Fitting a nanobody to a periplasmic heavy metal sensor

This site posed a problem of mixed chemistry. The target, a periplasmic heavy metal sensor from Acidipila sp. EB88, presented helices on which greasy, flexible methionines sat among arginines, acidic residues and histidines. A binder had to cover the nonpolar parts while leaving the charges with either water or a partner.

Target sequence: MSPDRELEHLTKALNLSSDQQAQIKPILQDRQTQMMQIHEDTSTARPDKMAKMKSLDEASNSKLEAVLTADQKPKYEKMIADRKARMQEMRESHQNGGDAQPQ

Starting nanobody: QVQLQESGGGLVQAGGSLRLSCAASGTDVLILVMGWYRQAPGKEREFVAAITDFGSAEYADSVKGRFTISRDNAKNTVYLQMNSLKPEDTAVYYCAVYAVGIDTQKTRLYWGQGTQVTVSS

Predicted structure:
């Protein structure tokens, strides 16, 4: 996942200002760098990697929200919730994720 | 638009292992959730496993402890490591991806064409 693609998505979804884009870009880059480090760490067991990923996610979201306005924060939180909802739709359904059938 | 390229299926004896791969490509999209479904002959398609872009994974109860999903975000590729395979795991396995269009801001579900996994007793 490219930090630039993620920033472009957030910018359009939240109507980010140029100053906000400049503050958010390093947050996304740093998260990607840390995600790669966690994934490539051969000295850490898988459950501990999952815990580190969760902590990284929570810390990155907190930093992002500190840059957002009061109107933007609920929109960002909805984007996070939508991601979780898509996961739950996949988990709970054998055909819920679309109307196309396998050929 | 998102294109999915699946690989890794085949024939294996019970107790064996296979690793499925699915590479996602597309312009102007952000890949949010990647996962796997399967469909055995005469049965409904069922969820197997999925993983978010932050590494949070979910599994069907029938595969927990035997299958492991993982994701390489740099390659937009999802993997399914299938261990301790049983004849009941025989199915066509489908990659599925939720992606959001950067310009459209709309999330869509995309499906692969499927790869056959056959587990002989």
């Amino acid at each position: 996942m490219s930090p630039d693609r993620e920033l472009e998505h957030l910018t359009k979804a939240l109507n980010l200002s140029s100053d906000q884009q400049a503050q958010i870009k390093p947050i996304l880059q740093d998260r990607q760098t840390q995600m790669m480090q966690i994934h490539e760490d051969t000295s850490t067991a898988r459950p501990d990697k999952m815990a580190k990923m969760k902590s990284l996610d929570e810390a990155s979201n907190s930093k992002l929200e500190a840059v957002l306005t009061a109107d933007q924060k609920p929109k960002y939180e909805k984007m996070i919730a939508d991601r979780k909802a898509r996961m739950q739709e996949m988990r709970e359904s054998h055909q819920n994720g679309g109307d196309a059938q396998p050929q | 638009q998102v294109q999915l390229q699946e690989s890794g299926g085949g024939l294996v004896q019970a107790g064996g292992s296979l690793r499925l791969s699915c590479a996602a490509s597309g312009t102007d999209v952000l890949i949010l959730v990647m996962g796997w479904y399967r469909q055995a002959p005469g049965k409904e398609r069922e969820f197997v496993a999925a993983i978010t872009d932050f590494g949070s994974a979910e599994y069907a109860d029938s595969v927990k402890g035997r299958f492991t999903i993982s994701r390489d975000n740099a390659k937009n590729t999802v993997y399914l490591q299938m261990n301790s395979l049983k004849p009941e795991d025989t199915a066509v396995y489908y990659c599925a991806v939720y992606a959001v269009g950067i310009d459209t801001q709309k999330t869509r579900l995309y499906w692969g064409q499927g790869t056959q996994v056959t587990v002989s007793s």

All structures and outcomes here came from computation, and none was measured. Numbering runs sequentially along each chain, with no antibody scheme. Mutations were always in the binder, and "the parent" means the best design up to that point.

The first design was Y98→E/I102→R, both in CDR3. Y98 had rested against target R86 and M90 and hydrogen-bonded to E89, while I102 lay against target R5, E8, H9 and K12. This binder was predicted to fall far short of the parent and was dropped. No reliable pose emerged. Putting charges into two packing positions may have been costly, but I couldn't assign the blame to either.

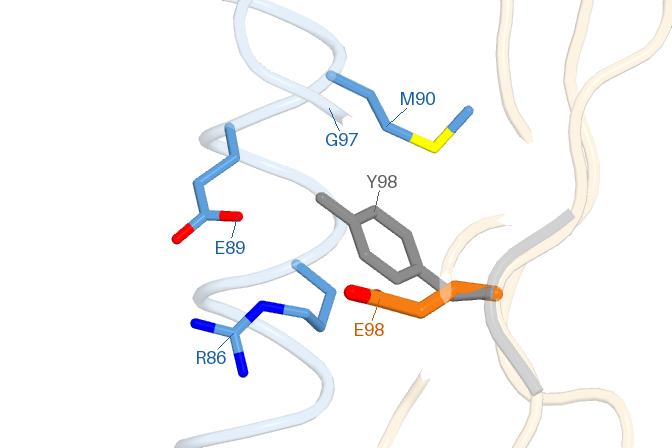
Y98→E laid onto the parent's pose near target R86, E89 and M90, with the old side chain gray, the new one orange and target residues blue. In every panel, a dashed line is a polar contact in that particular model; the text goes by what most predictions agree on, which may be fewer bonds.

D28→L changed a CDR1 aspartate that only grazed target R5. The variant was expected to associate less readily than the parent and was set aside. The leucine found no lasting partner, and binder I102 slipped off target E8 and H9. Other contacts appeared, so the cause was unclear, though a leucine left in water would have had little to offer.

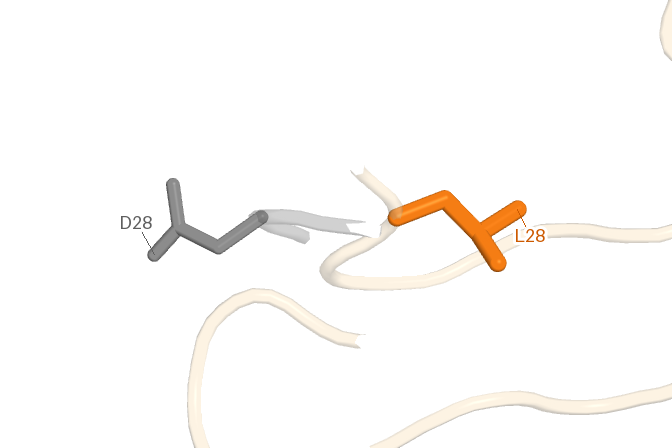
D28→L, with the old binder laid onto the new pose and no target residue close enough to draw.

L30→Y replaced a CDR1 leucine that touched target M1, E6 and H9. With it adopted, the prediction went, the target would be held more tightly, so this became the parent. The tyrosine lay against target R5, E6 and H9. A broad ring with a polar tip probably suited these polar side chains better, even though binder D103 lost its salt bridge to target K12.

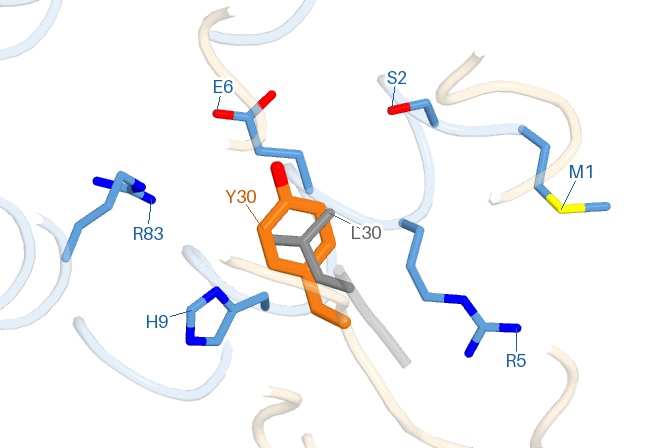
L30→Y among target M1, S2, R5, E6, H9 and R83.

Y98→F removed the hydroxyl from the ring that sat on target R86 and M90 and hydrogen-bonded to E89. The modelled complex seemed about as tightly bound, and the parent stayed. Phenylalanine packed against the same residues without the hydrogen bond, suggesting that the bond added little.

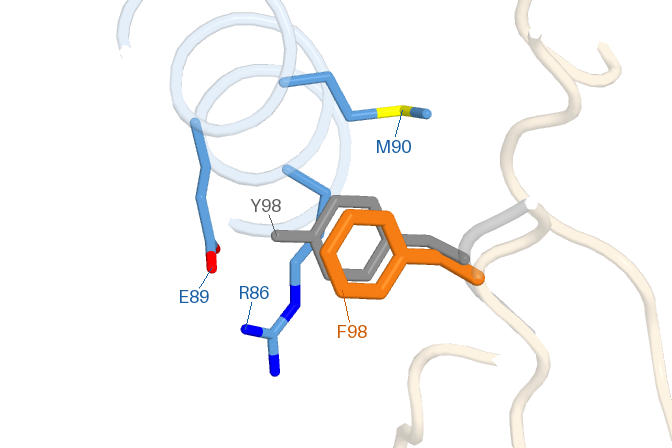
Y98→F beside target R86, E89 and M90.

G55→F/S56→Y enlarged two CDR2 residues. G55 had only brushed target M35, H39 and M53, and S56 had hardly reached target M87. My read of the prediction was a gain in affinity, and both mutations were carried forward. F55 settled against target M35, M36 and H39. Y56 covered target M50 and M53 and hydrogen-bonded to D57 and the M53 backbone. Methionine molds well around aromatic rings, so the pair probably filled unused nonpolar surface, though neither was tested alone.

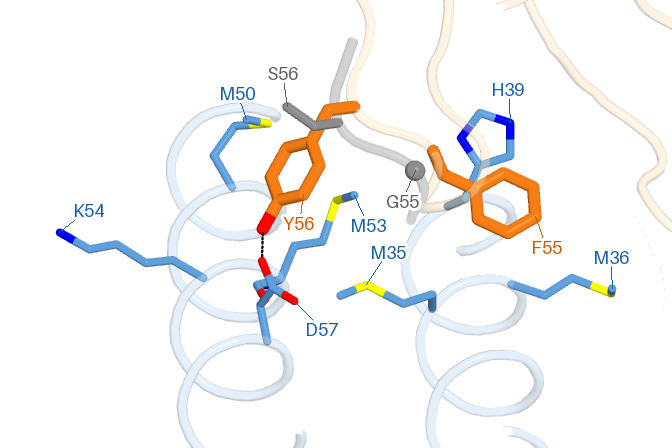
G55→F/S56→Y with target M35, M36, H39, M50, M53, K54 and D57.

Y98→F came up again on this new parent, where the tyrosine still met target R86, E89 and M90. The variant matched the parent in predicted binding and was not kept. Once more the ring held its place and the hydrogen bond seemed dispensable.

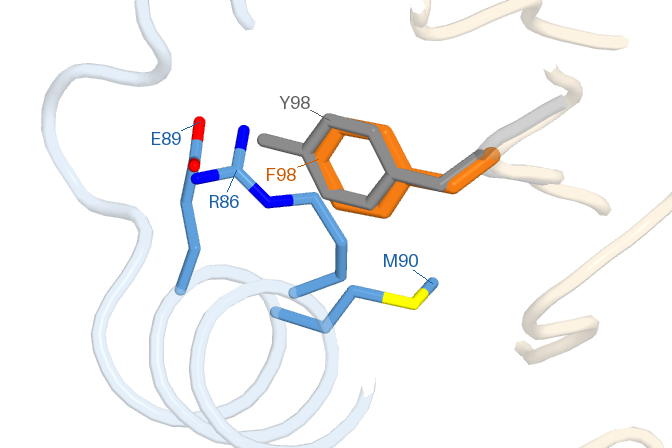
Y98→F on the updated parent, near target R86, E89 and M90.

T52→D/F54→L altered CDR2 where T52 touched target R83 and F54 touched target R31 and R83. The variant was computed to associate more readily and became the parent. D52 reached target M87 as well as R83, L54 kept the phenylalanine's partners, and binder L32 gained contact with target R83. An acid beside arginine was plausibly favorable, although D52 showed no salt bridge, and the smaller leucine may have fitted more easily. Their contributions couldn't be separated.

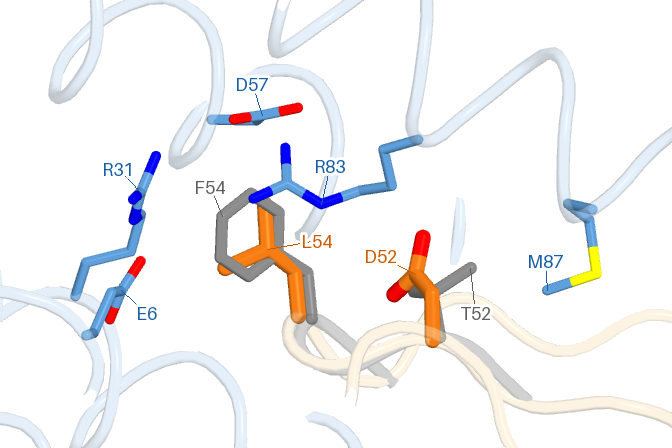
T52→D/F54→L near target E6, R31, D57, R83 and M87.

Y59→F/L109→I changed a CDR2 tyrosine resting on target R46 and a CDR3 leucine with no stable target contact. If both were adopted, the target was expected to be held about equally tightly, so the parent remained. F59 traded the R46 contact for a backbone hydrogen bond to target R91, and I109 stayed unengaged. Neither side chain seemed to bear much load.

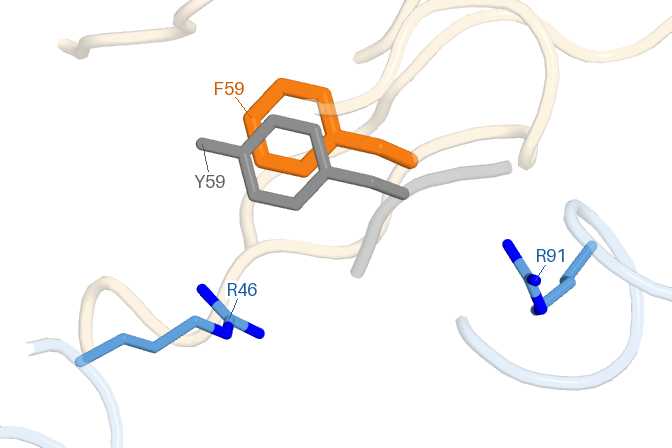
Y59→F with target R46 and R91.

Y59→R put a positive charge in place of that same ring on target R46. The predicted complex seemed just as tightly bound, and the mutation was left behind. R59 sat near R46 despite their like charges, perhaps because water screened them.

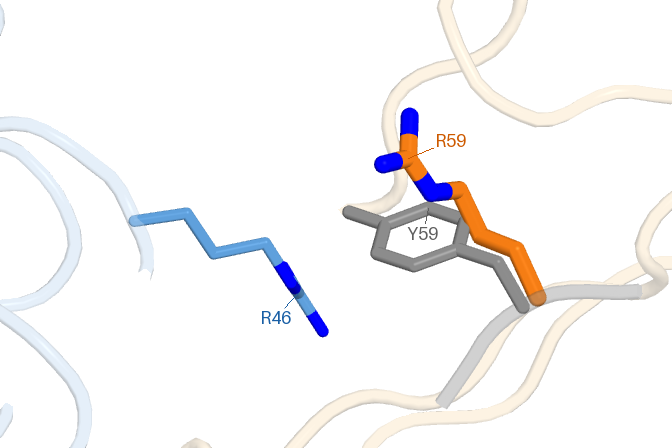
Y59→R beside target R46.

Y30→P/G35→P put prolines at both ends of CDR1. Y30 by then covered target M1, R5, E6 and H9, while G35 scarcely touched target M90. I read the prediction as a large loss in affinity, and the design was discarded. It gave no trustworthy pose. Proline restricts the backbone and removes its hydrogen-bond donor, so either mutation could have distorted the binder, on top of losing the ring at 30.

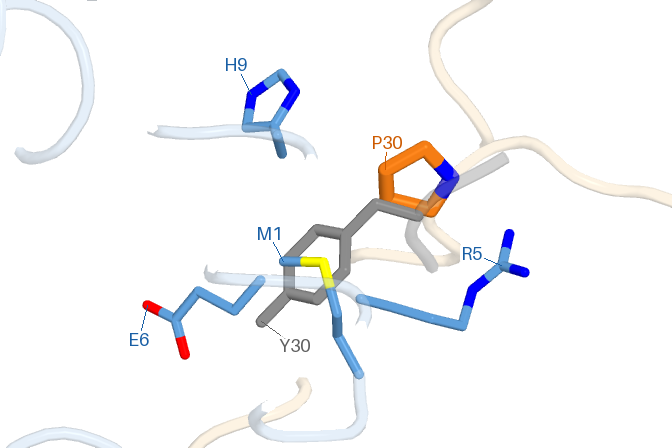
Y30→P near target M1, R5, E6 and H9.

L109→R replaced the CDR3 leucine that lacked a steady partner. This binder performed about like the parent in modelled binding and was not retained. The arginine merely skimmed target E89 and Q95, apparently too peripheral to form a useful salt bridge.

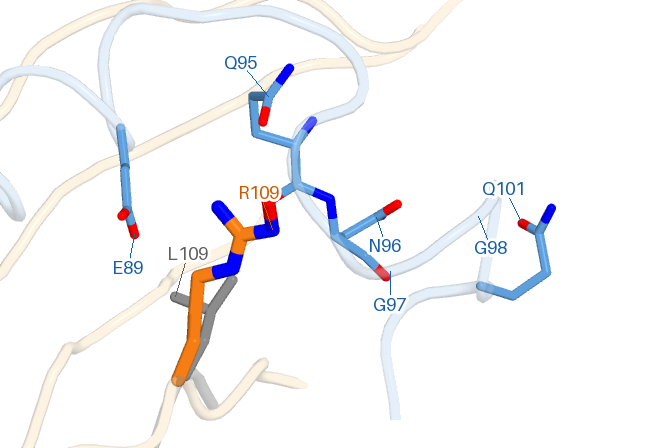
L109→R near target E89, Q95, N96, G97 and Q101.

Y98→H tried a smaller ring at the position contacting target R86, E89 and M90. It was predicted to associate about as readily as the parent, which stayed. Histidine kept R86 and M90 but lost the bond to E89. As with phenylalanine, a ring over those residues appeared sufficient.

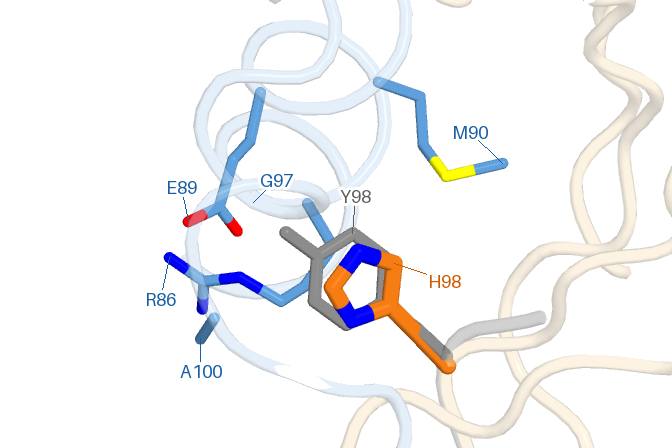
Y98→H with target R86, E89, M90, G97 and A100.

V33→T/F55→E made two nonpolar residues polar. V33 in CDR1 had sat on target M87 and M90, and F55 on target M35, M36 and H39. Adopting the pair was predicted to weaken the hold on the target, so it was rejected. T33 kept only M90, while E55 hydrogen-bonded to H39 but left the methionines. Binder Y56 also lost its bond to target D57. The new polar contact probably couldn't repay the lost packing, though the mutations were not tested apart.

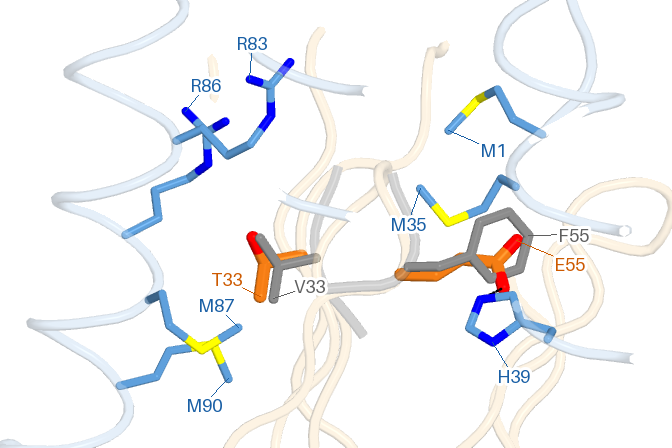
V33→T/F55→E with target M35, H39, R83, R86, M87 and M90.

I31→N/Y59→S changed a CDR1 isoleucine that just brushed target M1, along with the tyrosine on target R46. The computed complex seemed about as tightly bound, and the parent was kept. Neither new residue made a lasting contact, reinforcing the impression that position 59 needed no particular side chain.

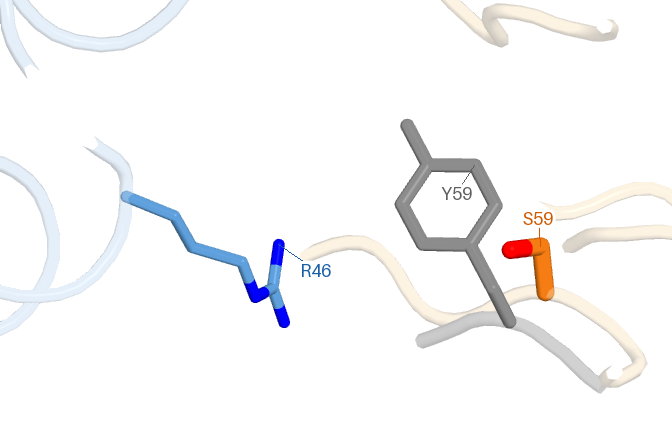
Y59→S near target R46.

D52→Q/L109→V changed the aspartate against target R83 and M87, plus the unengaged CDR3 leucine. My reading of the model was a large drop in affinity, and the design was abandoned. Q52 kept R83 but lost M87, and V109 only grazed the target's tail. Binder L32 also came off target R83, and binder L54 off target R31. Since position 109 had tolerated isoleucine and arginine, I suspected the longer, uncharged glutamine, but no variant isolated it.

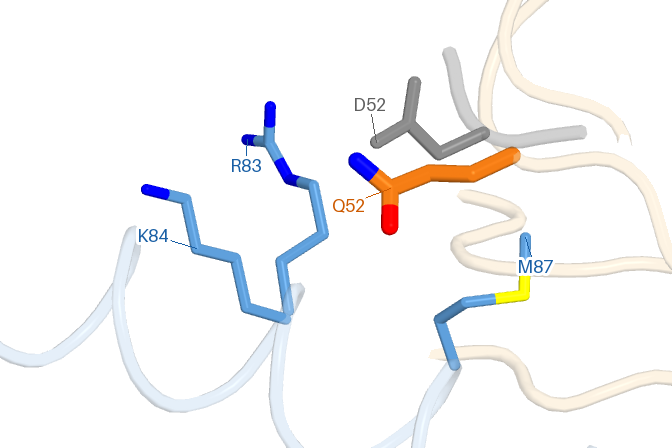
D52→Q beside target R83, K84 and M87.

Y30→H/Y98→M replaced the tyrosine on target M1, R5, E6 and H9 and the one on target R86, E89 and M90. This binder underperformed the parent in predicted binding and was not adopted. H30 lost M1, while M98 kept R86 and M90 without the E89 bond. That bond had already looked expendable, so the smaller ring at 30 or the missing ring at 98 was a likelier cause.

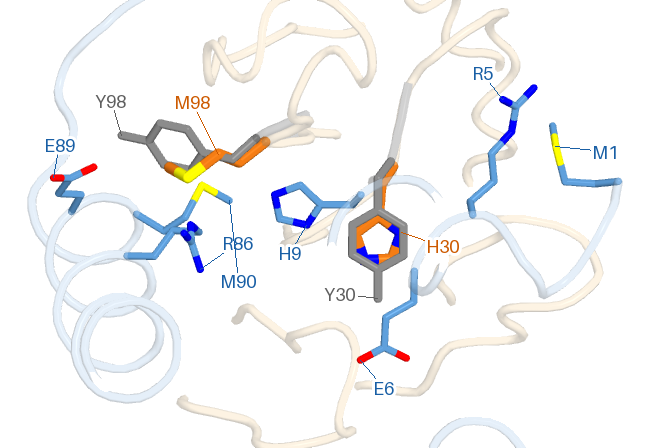
Y30→H/Y98→M with target M1, R5, E6, H9, R86, E89 and M90.

The best design overall carried L30→Y/T52→D/F54→L/G55→F/S56→Y. It had a confidently modelled interface and was predicted to bind far better than the starting nanobody.

Final sequence: QVQLQESGGGLVQAGGSLRLSCAASGTDVYILVMGWYRQAPGKEREFVAAIDDLFYAEYADSVKGRFTISRDNAKNTVYLQMNSLKPEDTAVYYCAVYAVGIDTQKTRLYWGQGTQVTVSS

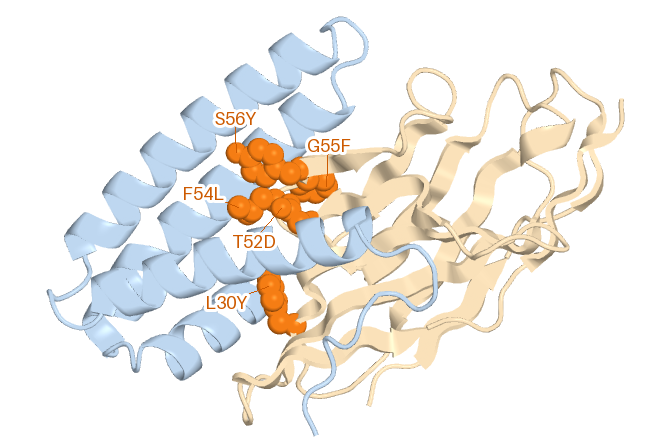
The final complex, with the target pale blue, the binder pale orange and side chains differing from the start as orange spheres.

For this target, the predictions favored nonpolar cover for the methionines. Binder F55 and Y56 supplied rings for target M35, M36, M50 and M53, with Y56 also hydrogen-bonding to D57, while binder V33, Y37, F47 and A50 covered the target's M87/M90 patch. They also favored tyrosine at binder position 30, against the target's N-terminal helix, and a short acid at 52 paired with leucine at 54, near target R83. At binder 98, tyrosine, phenylalanine and histidine all served, and positions 31, 59 and 109 looked permissive. The changes to avoid, mostly judged in pairs, were polar or charged replacements at 33/55 and 98/102, prolines at 30/35, histidine at 30 with methionine at 98, leucine at 28 and probably glutamine at 52.